A tyrosine on one of the target's helices sat in the middle of this site, with the nanobody's CDR1 and CDR2 gathered around its ring. The target was a DUF4911 domain-containing protein from a Deltaproteobacteria bacterium, and the binder was a 121-residue VHH. Nothing here was measured; every structure and outcome was predicted.

Target sequence: MTKDPTSNKNHPPREIWVLCKVPREEIFYMRYNLEAYEGVGIPTTLPGREGLVKVITTEEQRKELEEILIAFADDISLEIIEWGAND

Starting nanobody: QVQLVESGGGLVQAGGSLRLSCAASGYTSSIDLIGWFRQAPGKEREGVAAMSWNGDITLYADSVKGRFTISRDKGKNTVYLQMDSLKPEDTATYYCAAWERLGRFSKSQHWGQGTQVTVSS

Modelled complex:
């Protein structure tokens, strides 16, 4: 059986991200809760961009992450800015 | 109710070290996350380091990674911030803070009164 070069696109689930704005004093609580929901998203602060947190996840996990972020929105004044992907 | 009392602040030369202590008392069984925040004049209060009460998770601001270490003494309900290689930019009032989880997504925050750290050049 020969492999078609185009069939070698068996990459891990597509990585996506969401950009959030969060008051600076709430960032640690956001990061803590995301780490406690192991594997749902990896928060990264952006250098020089106060209050911006990018959360890296996968298309498979998007729904769960979004539900968590919406639940946070009223408690820590989290604002979802945009979703994106590495395309 | 949770009460938090900081100690260990002071004046130190750049390159020096300080160790901050935070004594937690009261109803500490519901504490979820505890850590250190700082506020310099004219700036928003920002997180420095935090850890889960059970010790499984630690968080650091990028500006202090490799220089500051958070730790906890379970026997005394005391949280420490070891601050090494201090810079003038670390000058701030440092606050101990704790979060209690009240429900799945609701929380209560508790703050100490703060301790001053001044780093001279």
């Amino acid at each position: 059986m020969t492999k078609d070069p185009t069939s070698n696109k068996n990459h891990p689930p597509r990585e996506i991200w969401v950009l959030c704005k969060v008051p600076r004093e709430e960032i640690f609580y956001m990061r803590y809760n995301l780490e406690a929901y192991e594997g749902v998203g990896i928060p990264t602060t952006l250098p020089g961009r106060e209050g911006l947190v990018k959360v890296i996840t996968t298309e498979e996990q998007r729904k769960e992450l979004e539900e968590i972020l919406i639940a946070f929105a009223d408690d820590i004044s989290l604002e979802i800015i945009e979703w994106g992907a590495n395309d | 109710q949770v009460q938090l009392v900081e100690s260990g602040g002071g004046l130190v030369q750049a390159g020096g070290s300080l160790r901050l202590s935070c004594a937690a008392s009261g109803y500490t069984s519901s504490i979820d996350l505890i850590g250190w925040f700082r506020q310099a004049p004219g700036k928003e209060r920002e997180g420095v380091a935090a850890m889960s009460w059970n010790g499984d998770i630690t968080l650091y601001a990028d500006s202090v990674k490799g220089r500051f270490t958070i730790s906890r003494d379970k026997g005394k309900n005391t949280v420490y911030l070891q601050m090494d290689s201090l810079k003038p930019e670390d000058t701030a009032t440092y606050y101990c803070a704790a979060w209690e989880r009240l429900g799945r997504f609701s929380k209560s925050q508790h703050w100490g009164q703060g301790t001053q750290v001044t780093v001279s050049s």

Numbering runs sequentially along each chain rather than by an antibody scheme. That tyrosine, target Tyr32, formed an aromatic patch with target Phe28 and Tyr29, bordered by the target's acidic Glu25, Glu26 and Asp75. The starting nanobody served as the first lead.

In trial 1, carrying glutamine 109 to glutamate in the binder's CDR3, the modeled complex appeared about as stable as the current lead. Gln109 had hydrogen-bonded to target Glu26, whereas Glu109 put a negative charge beside that acid. One might expect a penalty, and the contacts did not explain its absence. The substitution was not kept.

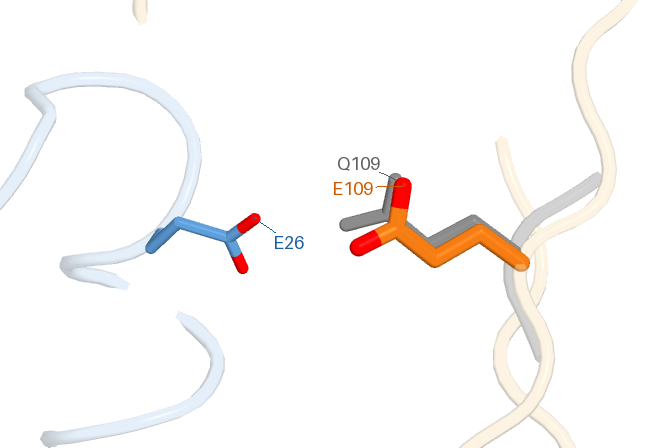
Glutamine 109 to glutamate beside target Glu26, with the old side chain in gray, the new one in orange and the target in blue. These views use one predicted model apiece and draw its polar contacts as dashes; the text counts only contacts that most of the models share.

In trial 2, leucine 33 to arginine in the binder's CDR1 was expected to lower affinity sharply. Leu33 had rested against target Tyr29 and Tyr32, and the variant could not be placed reliably on the target. A long, charged side chain was probably a poor replacement for a compact hydrophobe against those rings. Leucine stayed.

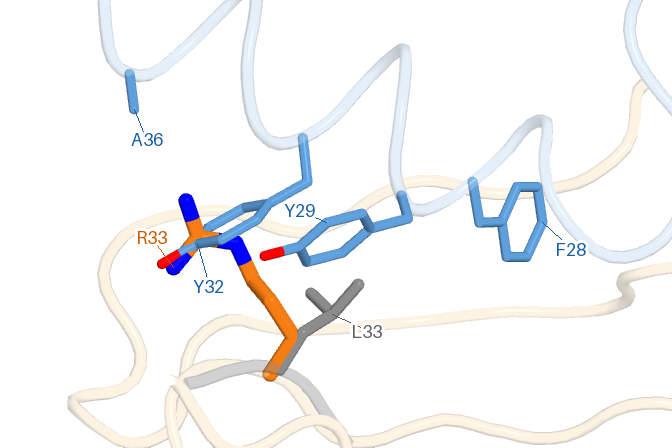
Leucine 33 to arginine, overlaid on the earlier pose, with target Phe28, Tyr29 and Tyr32.

After trial 3's substitutions in the binder, leucine 59 to lysine and arginine 104 to aspartate, predicted affinity was much lower. Leu59 in CDR2 had lain against target Phe28, Arg31 and Tyr32, while Arg104 in CDR3 had no consistent partner. No dependable complex emerged. Lysine may have been unwelcome beside target Arg31, but the charge reversal at 104 could also have contributed. Both were dropped.

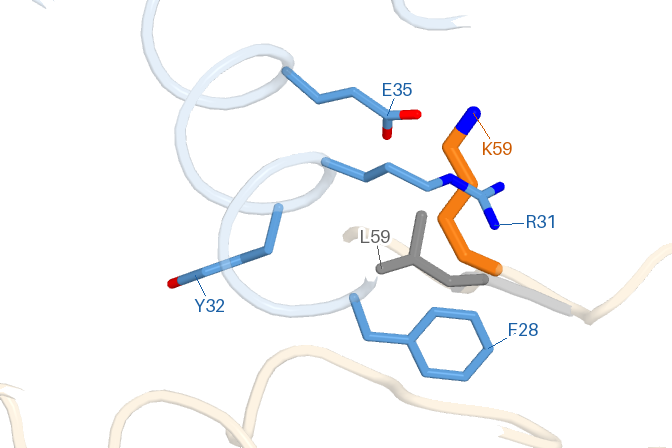
Leucine 59 to lysine, overlaid on the earlier pose, with target Phe28, Arg31, Tyr32 and Glu35.

Trial 4 examined serine 52 to tryptophan in the binder's CDR2. Predicted binding was greatly diminished by it. The small serine had sat directly against target Tyr32, so there may have been no room for an indole, although the variant's placement was too uncertain to confirm a clash. Serine was retained.

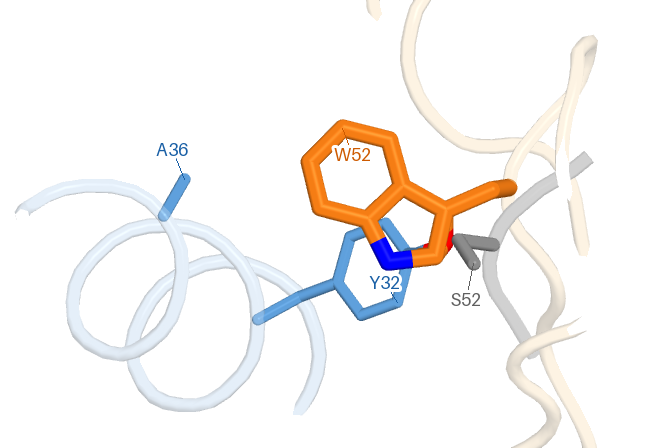
Serine 52 to tryptophan near target Tyr32 and Ala36.

For trial 5, the modeling suggested that aspartate 32 to threonine plus alanine 50 to isoleucine in the binder loosened binding severely. Binder Asp32 in CDR1 had hydrogen-bonded to target Tyr32 through both side chain and backbone, and Ala50 in CDR2 had touched target Phe28. The variant had no convincing binding mode. Lost hydrogen bonding or crowding by isoleucine could have been responsible, and neither substitution was kept.

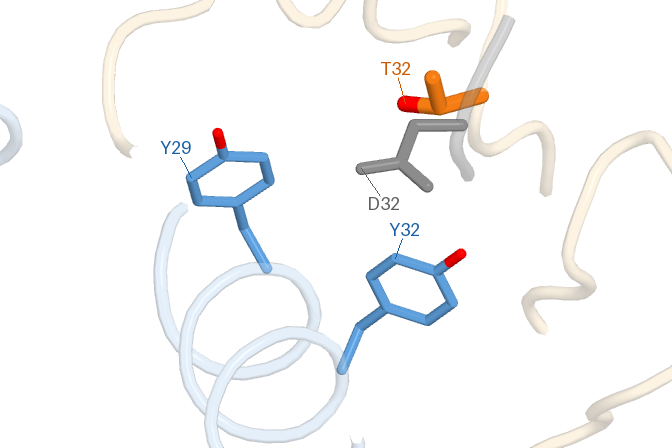
Aspartate 32 to threonine with target Tyr29 and Tyr32.

In trial 6, the predicted effect of the binder substitutions threonine 28 to isoleucine and lysine 107 to histidine was favorable. Lys107 in CDR3 had formed a salt bridge with target Glu26 and leaned on target Tyr29 and Asp75. His107 preserved that packing and hydrogen-bonded to both acids. Elsewhere, binder Asp32 gained a hydrogen bond to target Tyr29, and binder Leu33 reached target Phe28.

Binder position 28, in CDR1, made no lasting contact before or after. That left histidine the likelier contributor, although the trial did not separate the two. Both were carried into the current lead.

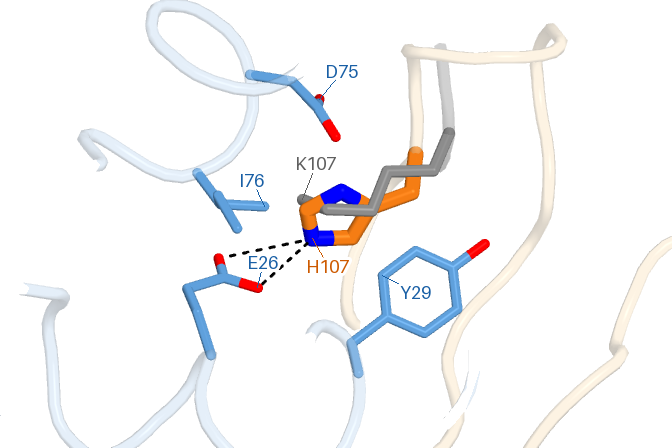
Lysine 107 to histidine among target Glu26, Tyr29, Asp75 and Ile76.

Carrying phenylalanine 105 to histidine in the binder's CDR3, the modeled complex of trial 7 appeared roughly as stable as the current lead. Phe105 had packed against target Ala71 and Phe72. Histidine gave up Phe72 but stayed on Ala71 and hydrogen-bonded to its backbone, plausibly an even trade. Phenylalanine remained.

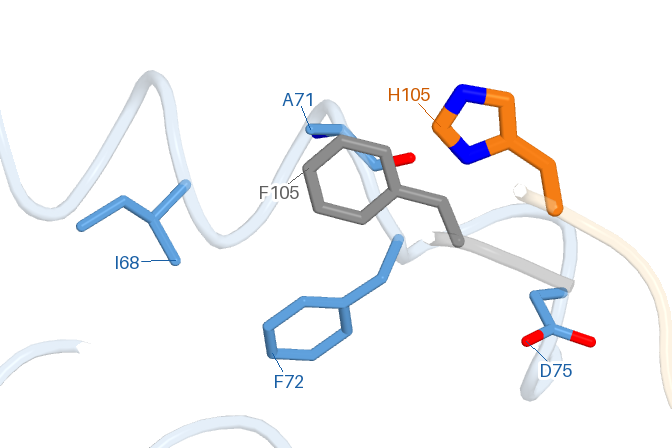
Phenylalanine 105 to histidine with target Ile68, Ala71, Phe72 and Asp75.

In trial 8, glutamine 109 to leucine in the binder was expected to raise affinity. Glutamine's hydrogen bonds to target Glu26 and the backbone of target Glu25 gave way to leucine packing against Glu25. A glutamate has methylene groups beneath its charge, and covering them may have been worth more than hydrogen bonds that water could also supply. That reading also fit trial 1, where losing glutamine cost little. Leu109 joined the current lead.

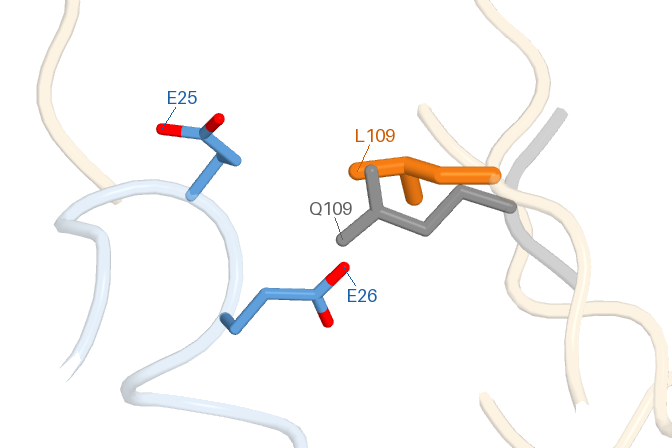
Glutamine 109 to leucine beside target Glu25 and Glu26.

After leucine 59 to asparagine and phenylalanine 105 to tryptophan in the binder, trial 9's predicted affinity was about the same. Asn59 still touched target Phe28 and now hydrogen-bonded to target Arg31, but no longer met target Tyr32. Trp105 covered target Ala71 and Phe72 as phenylalanine had, while binder framework residue Glu44 lost contact with target Arg24. Each substitution may have been tolerated, or their effects may have canceled. Neither was adopted.

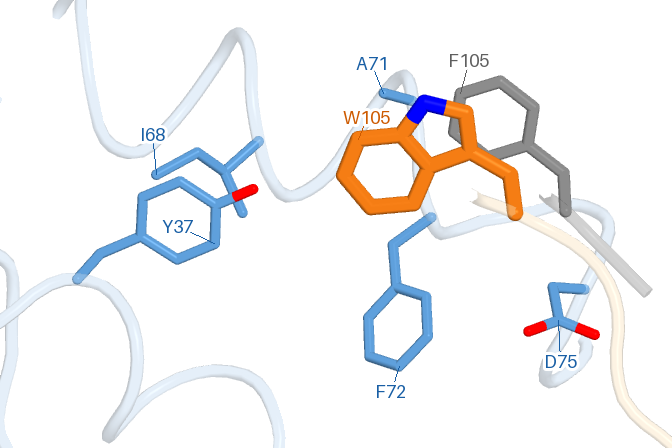
Phenylalanine 105 to tryptophan with target Tyr37, Ile68, Ala71 and Phe72.

Trial 10 examined phenylalanine 105 to tyrosine together with histidine 107 to arginine in the binder. Predicted binding was strongly diminished. Tyr105 held on to target Ala71 but not Phe72. Arg107 made a salt bridge with target Glu26 and stayed against target Tyr29, but lost histidine's contacts with target Asp75. Either loss could have mattered, and the current lead was unchanged.

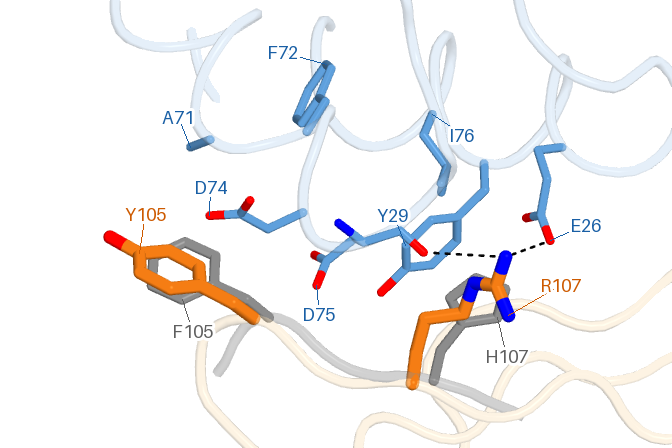
Histidine 107 to arginine and phenylalanine 105 to tyrosine with target Glu26, Tyr29, Ala71, Phe72 and Asp75.

In trial 11, the modeled complex suggested that leucine 33 to glutamine in the binder loosened binding. Glutamine still touched target Phe28, Tyr29 and Tyr32, and added a hydrogen bond to the Phe28 backbone. CDR3 gained contacts too, including a salt bridge from Arg104 to target Glu38. However, binder Asp32 lost its hydrogen bond to target Tyr29, and binder Ile57 came away from target Tyr32 and Glu35. Stripping water from an amide at the aromatic patch probably cost more than the new contacts returned, and leucine stayed.

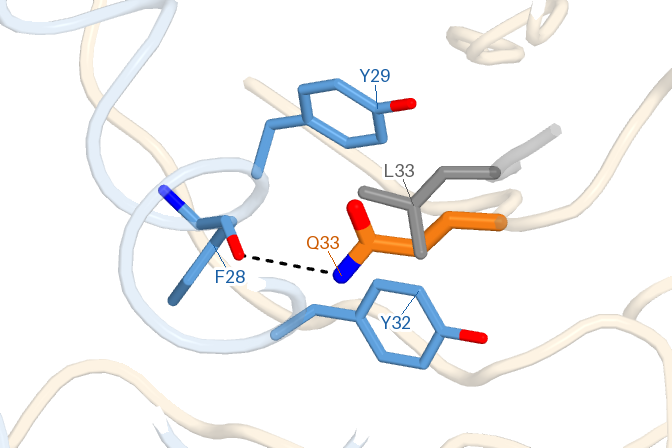
Leucine 33 to glutamine against target Phe28, Tyr29 and Tyr32.

In trial 12, the predicted effect of leucine 33 to tyrosine with serine 52 to glycine in the binder was highly detrimental. Both original residues had touched target Tyr32, with Leu33 also spanning target Phe28 and Tyr29. The variant gave no trustworthy arrangement to inspect. Tyrosine may have been too bulky, or glycine may have made CDR2 too flexible. The pair was discarded.

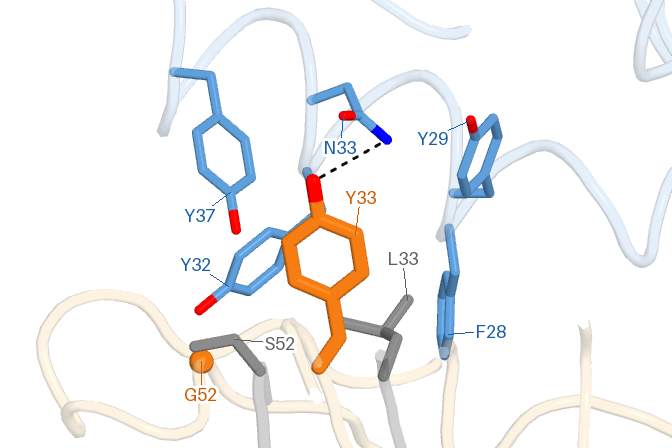
Leucine 33 to tyrosine and serine 52 to glycine near target Phe28, Tyr29, Tyr32 and Asn33.

Carrying only histidine 107 to arginine in the binder, the modeled complex of trial 13 appeared far less stable than the current lead. Yet arginine formed salt bridges with target Glu26 and Asp75, hydrogen-bonded to the Asp75 backbone and stayed on target Tyr29. Packing against Asp75 disappeared, as did the contact between binder Glu44 and target Arg24, but the contacts hardly explained so large a drop. Perhaps confining and desolvating a long, charged side chain outweighed the salt bridges. Arginine alone could thus have accounted for trial 10, and it was not kept.

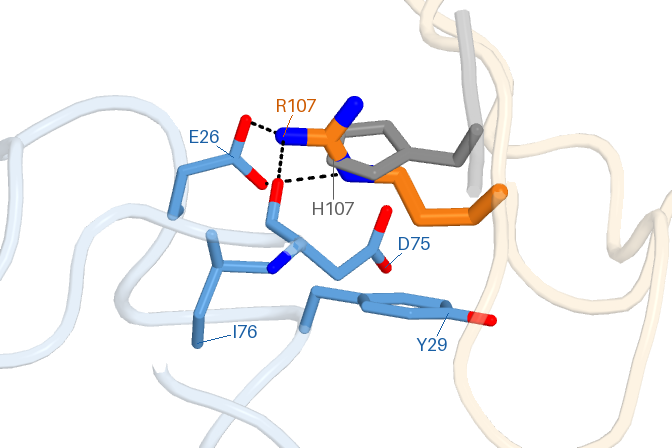
Histidine 107 to arginine among target Glu26, Tyr29, Asp75 and Ile76.

In trial 14, aspartate 32 to tryptophan in the binder was expected to lower affinity substantially. Tryptophan still lay against target Tyr32 but lacked aspartate's hydrogen bond to target Tyr29. Binder Leu33 and Arg101 also lost their contacts with Tyr29, which suggested that the large ring had disturbed the network around that tyrosine. Aspartate was retained.

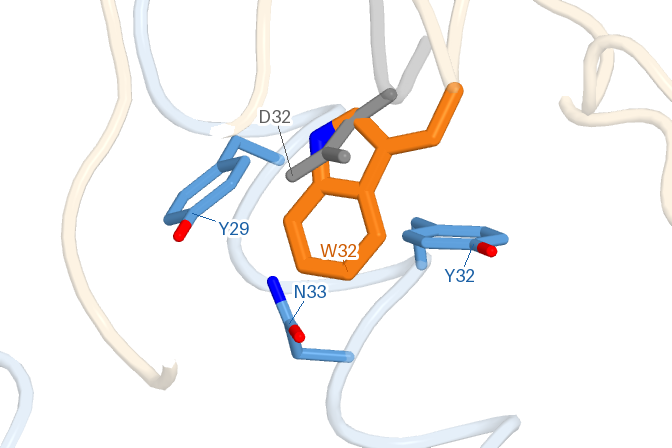
Aspartate 32 to tryptophan with target Tyr29, Tyr32 and Asn33.

After histidine 107 to asparagine in the binder, trial 15's predicted affinity was higher. Asn107 kept the hydrogen bond to target Glu26 and the packing against target Tyr29 while letting go of target Asp75. Binder Trp99 switched its hydrogen bond from target Glu26 to the Glu25 backbone, and binder Arg104 now hydrogen-bonded to target Tyr37 and touched target Ala71. The smaller amide may have let the rest of CDR3 settle more comfortably. Asn107 entered the current lead.

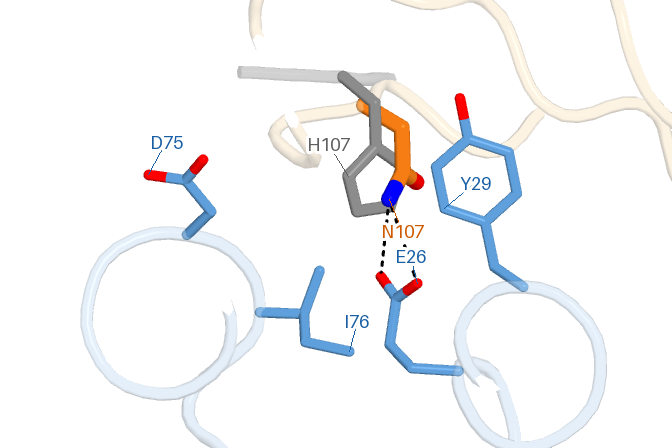
Histidine 107 to asparagine among target Glu26, Tyr29, Asp75 and Ile76.

Trial 16 examined asparagine 107 to leucine in the binder. Predicted binding was sharply diminished by it. Leucine packed against target Tyr29 and Asp75, but its side chain could not hydrogen-bond to target Glu26. Binder Trp99 switched back to Glu26, binder Arg101 exchanged its hydrogen bond to target Asn33 for a salt bridge with Asp75, and binder Arg104 lost target Tyr37. Since leucine and asparagine are similar in shape, the missing polar group was the likely cause. Asparagine stayed.

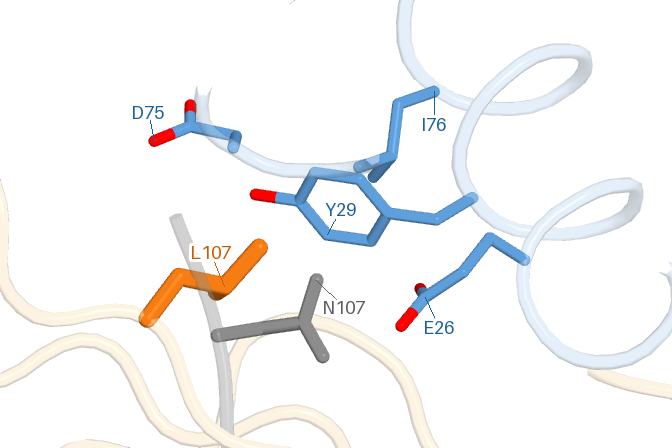
Asparagine 107 to leucine among target Glu26, Tyr29, Asp75 and Ile76.

The best design overall was the one from trial 15: QVQLVESGGGLVQAGGSLRLSCAASGYISSIDLIGWFRQAPGKEREGVAAMSWNGDITLYADSVKGRFTISRDKGKNTVYLQMDSLKPEDTATYYCAAWERLGRFSNSLHWGQGTQVTVSS

It carried threonine 28 to isoleucine, lysine 107 to asparagine and glutamine 109 to leucine. Its interface was modeled with confidence, and it was predicted to bind far better than the starting nanobody.

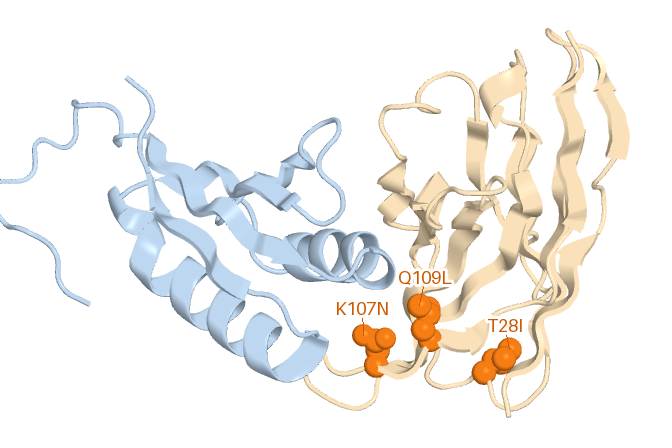
The whole final complex, with the target in pale blue, the binder in pale orange and the side chains that differ from the start as orange spheres.

Taken together, the predictions favored a binder that covered target Phe28, Tyr29 and Tyr32 without crowding them. That meant a medium-sized hydrophobe at binder position 33, a hydrogen-bonding aspartate at 32 and a small side chain at 52. Binder Ala50, Ile57, Leu59, Trp99 and Arg101 completed the cover, though none was varied alone. Toward the target's acidic edge, the predictions favored a compact, neutral hydrogen-bonding residue at binder 107, facing target Glu26, and leucine at 109, against target Glu25. Binder 105, near target Ala71 and Phe72, accepted more than one kind of aromatic ring.

The substitutions to avoid, by these predictions, were tryptophan at binder 32 or 52, arginine or glutamine at 33, and arginine or leucine at 107. Even beside the target's acids, a short polar side chain at 107 fared better than a long one making salt bridges.